# Substitutions in a minibinder directed at mitrocomin

The target was mitrocomin from Mitrocoma cellularia.

Target sequence: VKLTTDFDNPKWIARHKHMFNFLDINSNGQINLNEMVHKASNIICKKLGATEEQTKRHQKCVEDFFGGAGLEYDKDTTWPEYIEGWKRLAKTELERHSKNQVTLIRLWGDALFDIIDKDRNGSVSLDEWIQYTHCAGIQQSRGQCEATFAHCDLDGDGKLDVDEMTRQHLGFWYSVDPTCEGLYGGAVPY

Starting binder sequence: SKEKEEKRENLIPRLFFYYEFPPFTFLAYLEKKGITDVNEEVYEEFEEEMREEVKEIKRQLDELD

This is the structural model for those sequences.
Amino acid sequence: VKLTTDFDNPKWIARHKHMFNFLDINSNGQINLNEMVHKASNIICKKLGATEEQTKRHQKCVEDFFGGAGLEYDKDTTWPEYIEGWKRLAKTELERHSKNQVTLIRLWGDALFDIIDKDRNGSVSLDEWIQYTHCAGIQQSRGQCEATFAHCDLDGDGKLDVDEMTRQHLGFWYSVDPTCEGLYGGAVPY
Amino acid sequence: SKEKEEKRENLIPRLFFYYEFPPFTFLAYLEKKGITDVNEEVYEEFEEEMREEVKEIKRQLDELD
Repeated sequence: VKLTTDFDNPKWIARHKHMFNFLDINSNGQINLNEMVHKASNIICKKLGATEEQTKRHQKCVEDFFGGAGLEYDKDTTWPEYIEGWKRLAKTELERHSKNQVTLIRLWGDALFDIIDKDRNGSVSLDEWIQYTHCAGIQQSRGQCEATFAHCDLDGDGKLDVDEMTRQHLGFWYSVDPTCEGLYGGAVPY
Repeated sequence: SKEKEEKRENLIPRLFFYYEFPPFTFLAYLEKKGITDVNEEVYEEFEEEMREEVKEIKRQLDELD
């Protein structure tokens, strides 16, 4: 995979600014690892009924992912620091992907799917996904969730696997793999 | 209070979901609007709607503090 992210692209930077604002829960212009691990991860794992072991795994994956972007415990990260850290994370993740090495986003996806996949069959069914969105407080209708699943290139069994989710995330978050652009029909800029 | 903490537990995961799954959120948006022709303008409208949703979630969280 060719690295095509233009880190000076204003649309790419603006997208990450919106994502930063999503994570800045108290709107103080700063984020930290405590919020990601002890609030976000802990809450959703509890709502999903994760075991202590599943929770620790998910929290470790969240810690590693955001740590790769430069977040730390007990230290606030500002927007300028965040975007520079994200550039480093994206570079490292795309290098791992190009070398067929496991990415941090893949490990995070594996940990999440382990919690959601109550049937332990290696993928997430529509009903399991709907339950997850409900636990996350998402107001989407069943029809919206069905449309989402229908668009993803599932194994033909109506389920979402971590490989497809990872491909979607590579295209959106890292914006460097032309094959991932296909999710939005080419509408999402680099 | 217990009620305030419950509201936080319903709002904070929504922010995290919007961060984690924008592709899926966008697909849900397309279905809601009945949009079949995707282009940059459609995506920009989606981003604006998402920003307004996040702004409202944060307003509610601020009221709980």

All structures and rankings were computed, and they describe the predicted quality of the interface without support from experiment.

## The second helix and the preceding loop

The first variant, carrying L27P and E31K in the binder's second helix, ranked far worse than its parent, the starting design. Binder L27 had rested against target T148 and H151, and binder E31 against target Q144 and A147, but the variant could not be placed reliably. Proline may have distorted the helix, although its effect could not be separated from that of the charge reversal.

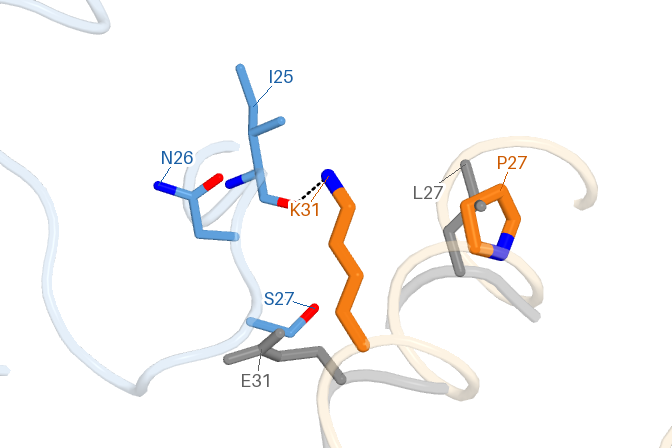
L27P and E31K near target I25, N26 and S27, with the parent overlaid on the variant's pose, old side chains in gray, new ones in orange and target residues in blue. These views use one predicted model apiece and draw its polar contacts as dashes; the discussion ignores those that don't recur across predictions.

Combining F21Y in the loop with E40Q in the third helix also gave a far worse rank. In the parent, F21 lay among target L112, W129, Y132, M165 and H169, while binder E40 formed a salt bridge with target K11. No dependable pose emerged, perhaps because the pocket had no room for an added hydroxyl, or because the charge pair was lost.

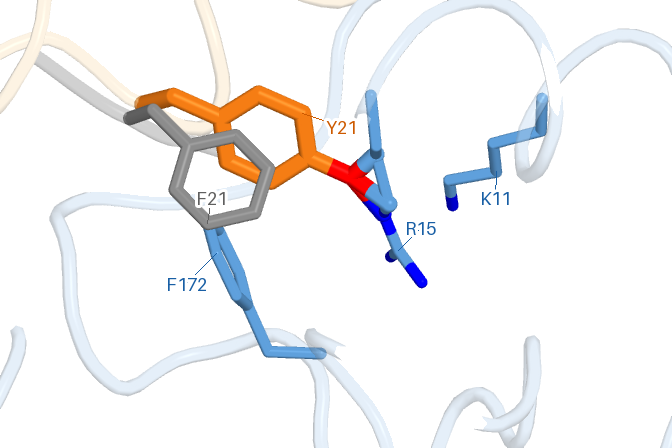
F21Y with target K11, R15 and F172, the parent overlaid on the variant's pose.

## The first helix and the aromatic pocket

On its own, F17V in the first helix ranked far worse. The phenylalanine had contacted target W129, Y132, T133, A136 and I138, whereas valine only grazed I138, and the binder shifted on the target. A small branched side chain apparently could not fill the space occupied by the ring.

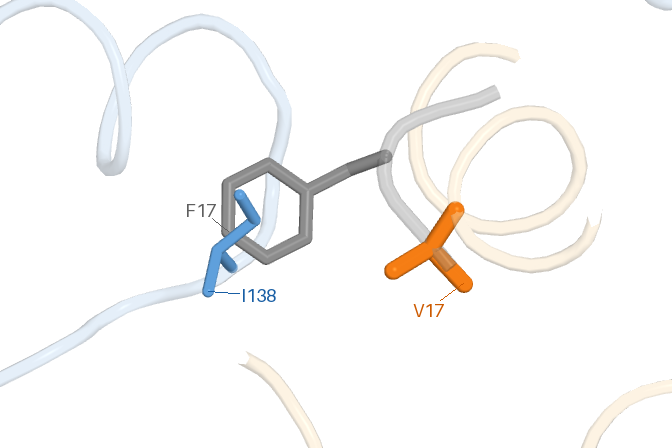
F17V beside target I138, with the parent superimposed on the variant's pose.

The single substitution E20M, at the end of the first helix, ranked better, and this variant became the parent. Methionine gave up the glutamate's hydrogen bond to target Y132, but retained the contact with W108 and the backbone hydrogen bond to H169, and also reached target F65 and F66. A flexible nonpolar chain probably suited these aromatic surroundings better than a carboxylate, which is costly to remove from water.

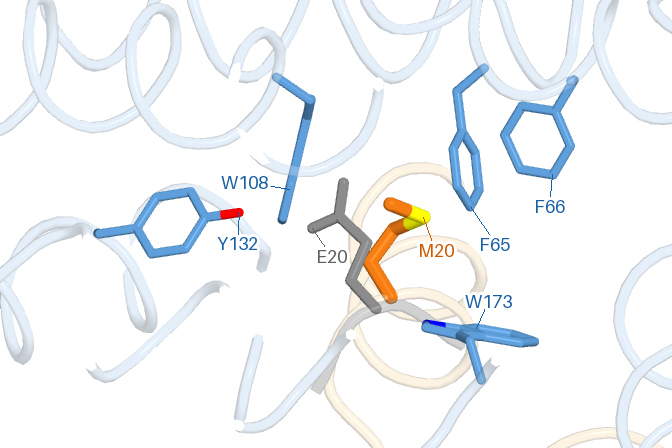
E20M among target F65, F66, W108, Y132 and W173.

Adding F21H in the loop and L27V in the second helix produced a variant that ranked slightly better, and both were carried forward. Histidine lost the phenylalanine's contacts with target L112 and M165, but stayed against W108, W129 and Y132 and formed hydrogen bonds to Y132 and H169. Valine kept target T148 and H151, exchanging Y184 and V188 for A147. A compact ring able to satisfy the pocket's polar groups may have helped, but neither substitution was tested alone.

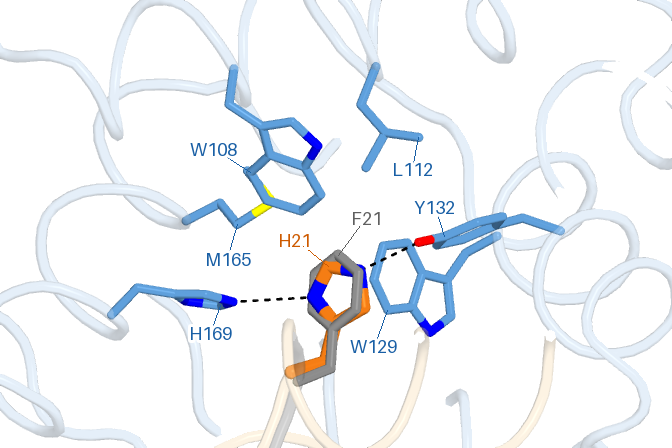
F21H among target W108, L112, W129, Y132, M165 and H169.

## The first helix beside the target's G137 loop

With E9D and R14Q in the first helix and E47M in the third, the design probably ranked worse, and the parent was kept. Binder D9 still touched target I43, and binder M47 still touched target H18. Like the arginine before it, binder Q14 formed hydrogen bonds to the backbone of target A136 and G137. Elsewhere, binder I12 moved from target I43 to E35, but the contacts offered no clear explanation.

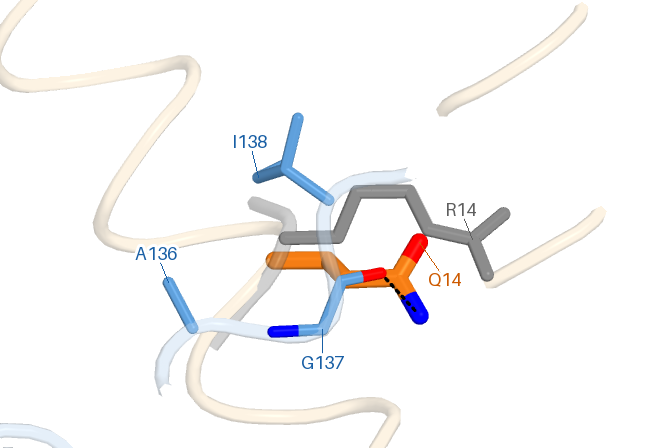
R14Q beside target A136, G137 and I138.

The lone substitution Y18V in the first helix ranked far worse. Tyrosine had spanned target F22 and I138, whereas valine reached only F22, and binder R14 lost its hydrogen bond to the backbone of target G137. As at the neighbouring position, a large ring seemed necessary, here to bridge two separate parts of the target.

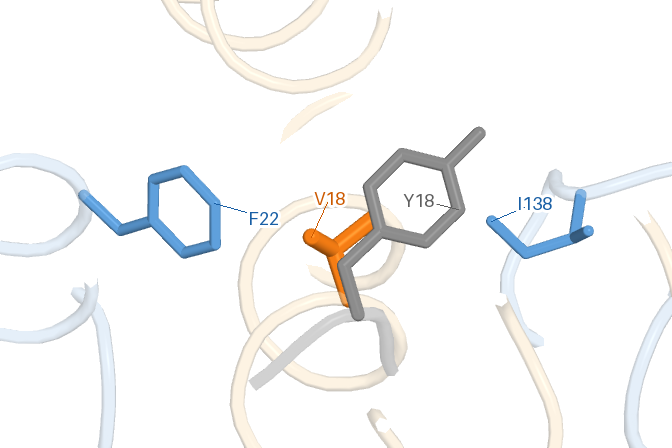
Y18V with target F22 and I138.

## The turn between the helices and its flanks

A variant with P13A and M20I in the first helix and P22H at the start of the second ranked about the same as the parent and was not adopted. Alanine kept target A136 but traded I43 and I44 for K47, while isoleucine preserved the contact with target W108 and the backbone hydrogen bond to H169. Histidine retained the proline's contacts with target M19 and F172, and added F22 and a hydrogen bond to H18. Gains and losses may have cancelled, since binder F17 also lost target W129.

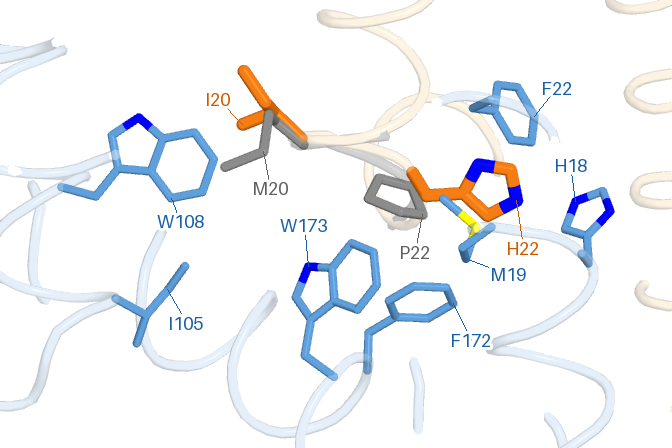
P22H and M20I with target H18, M19, F22, I105, W108, F172 and W173.

Together, P22K and K32E in the second helix ranked worse. Lysine met target M19 and F172 as proline had, and binder position 32 remained at the fringe of target Q144. Placing a charge against nonpolar side chains may have been unfavorable, and binder R14 again lost its hydrogen bond to target G137.

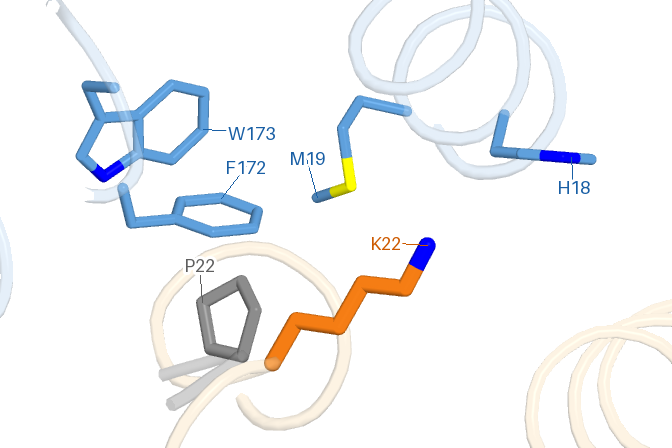
P22K near target H18, M19, F172 and W173.

Introducing R14Y in the first helix, H21Y in the loop and A28Q in the second helix made the design rank far worse. In the parent, these binder positions formed hydrogen bonds with target A136 and G137, with Y132 and H169, and with Q144, respectively. The variant had no trustworthy placement. This was the second such result with tyrosine at binder position 21, which suggested a size limit there, although other substitutions were present both times.

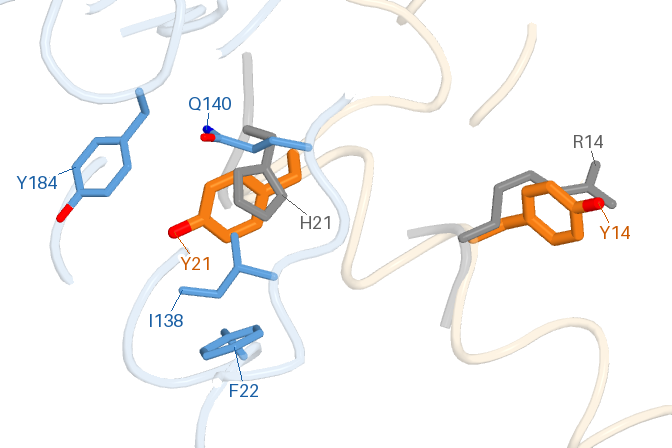
H21Y and R14Y with target F22, I138, Q140 and Y184, the parent overlaid on the variant's pose.

Pairing N10S in the first helix with E47L in the third led to a worse rank. The shorter serine lost the asparagine's hydrogen bond to target K47 and only brushed A136 and G137. Leucine lay against target H18, as glutamate had. Binder R14 and K58 also lost hydrogen bonds to the backbone of target G137 and D24, so reduced polar anchoring was a plausible cause.

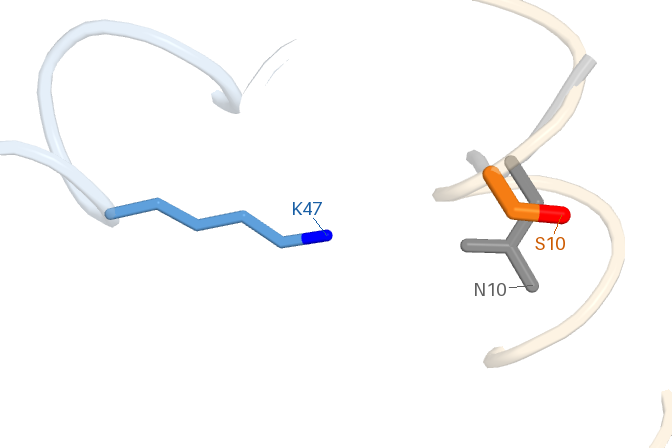
N10S beside target K47.

The variant bearing Y19M in the first helix, with P23N and K32H in the second, ranked about level with the parent, which was retained. The new methionine kept target F22, L23 and F66, but lost the tyrosine's contacts with target M19 and W173 and its hydrogen bond to Y82. Asparagine stayed against target F172, as proline had, and added hydrogen bonds with Q168, H169 and Y184, possibly in compensation. Binder H32, like the lysine it replaced, scarcely reached target Q144.

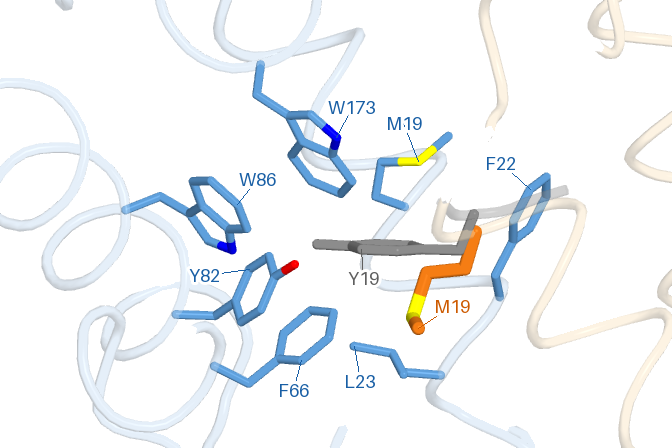
Binder Y19M among target M19, F22, L23, F66, Y82, W86 and W173.

When the reversion M20E was combined with P22N and V27I in the second helix, the design ranked far worse. The parent's residues had contacted target W108, target M19 and F172, and target A147, T148 and H151, respectively, but the variant's pose was too uncertain to interpret. Returning a charge to the aromatic pocket was a likely contributor, given the earlier result for E20M, though the other two substitutions may have added to the loss.

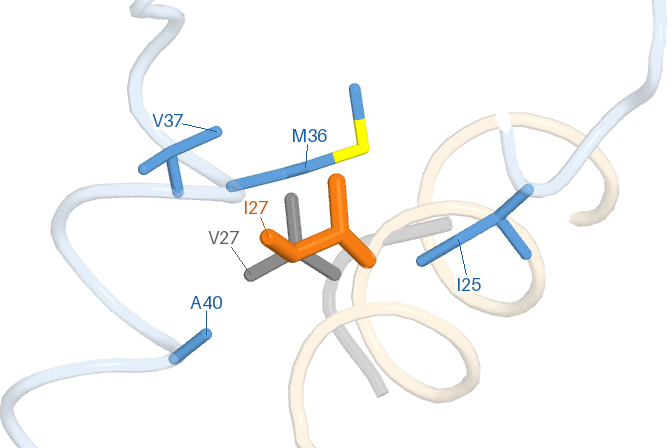
V27I with target I25, M36, V37 and A40, the parent superimposed on the variant's pose.

Y19K in the first helix and F26V in the second jointly ranked far worse. Binder Y19 had occupied a largely nonpolar site that included target L23, F66 and W173, and binder F26 had leaned on target Y184. No reliable complex was predicted. Burying a lysine could have been responsible, as could removing the ring at binder position 26.

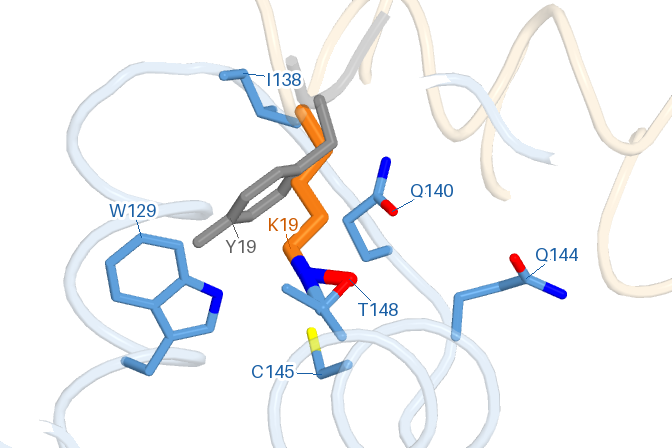
Y19K with target W129, I138, Q140, Q144, C145 and T148, the parent overlaid on the variant's pose.

A variant combining P13T and Y19A in the first helix with R51S in the third ranked slightly better and became the parent. Threonine kept the proline's contacts with target I43, I44 and A136 and added a hydrogen bond to the A136 backbone, which proline could not donate. Serine formed a hydrogen bond to target H18, which arginine had hardly reached. Alanine made only marginal contact with the former tyrosine site, so that ring was dispensable in this combination. The new hydrogen bonds may have offset its removal, but individual contributions remained unresolved.

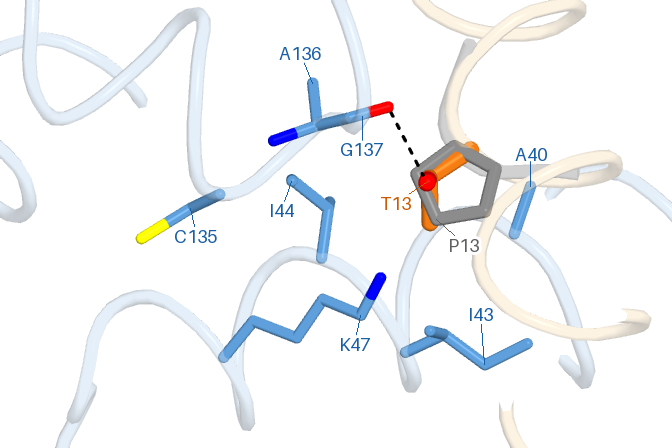
P13T among target A40, I43, I44, K47, C135, A136 and G137.

P22S in the second helix, accompanied by E48R in the third, ranked slightly worse. Serine contacted target F172 and W173 just as proline had, and binder position 48 made no lasting contact before or after. Binder F16 lost target M36 and H58. Proline's rigidity may have helped to organize the turn, although the local contacts did not account for the difference.

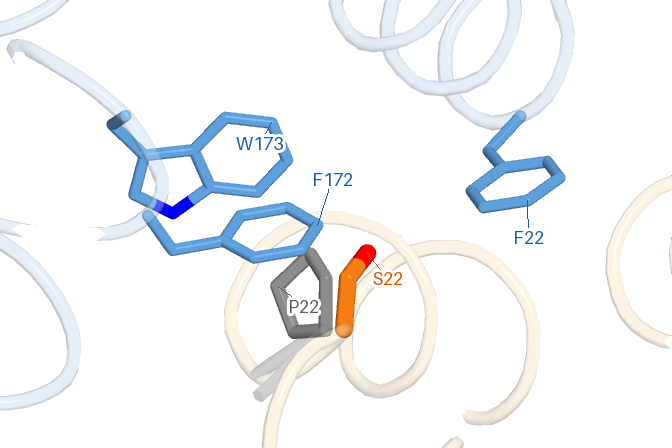
P22S near target F22, F172 and W173.

## The interface as a whole

The best design carried P13T, Y19A, E20M, F21H, L27V and R51S. It ranked far better than the starting design, and its interface was predicted with confidence.

Final binder sequence: SKEKEEKRENLITRLFFYAMHPPFTFVAYLEKKGITDVNEEVYEEFEEEMSEEVKEIKRQLDELD

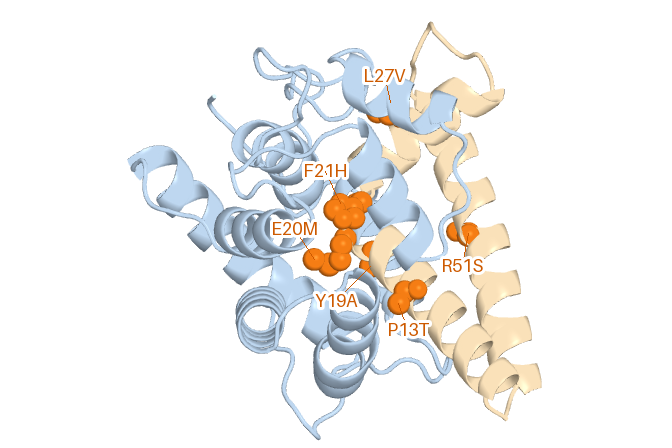
The whole final complex, with the target in pale blue, the binder in pale orange and side chains that differ from the start as orange spheres.

The predictions favored a binder that engaged mitrocomin through the end of its first helix and the adjoining turn. Large aromatic side chains were preferred at binder position 17, against target W129, Y132 and I138, and at position 18, between target F22 and I138. Binder position 20 favored a nonpolar chain facing target F65, F66 and W108, and methionine there was the only improvement traced to a single substitution. Position 21 accommodated phenylalanine or histidine, the latter forming hydrogen bonds with target Y132 and H169. Binder F16 and F24 also made broad contact but were never varied.

Around this core, the evidence came from combined substitutions and was less certain. The best-ranked arrangement had hydrogen-bonding side chains at binder positions 10, 13 and 51, proline at 22 and valine at 27, while position 19 tolerated tyrosine, methionine or alanine. The predictions argued most directly against shrinking binder positions 17 or 18 to valine and against glutamate at 20. More tentatively, they disfavored tyrosine at 21, lysine at 19 or 22, and proline within the second helix at 27.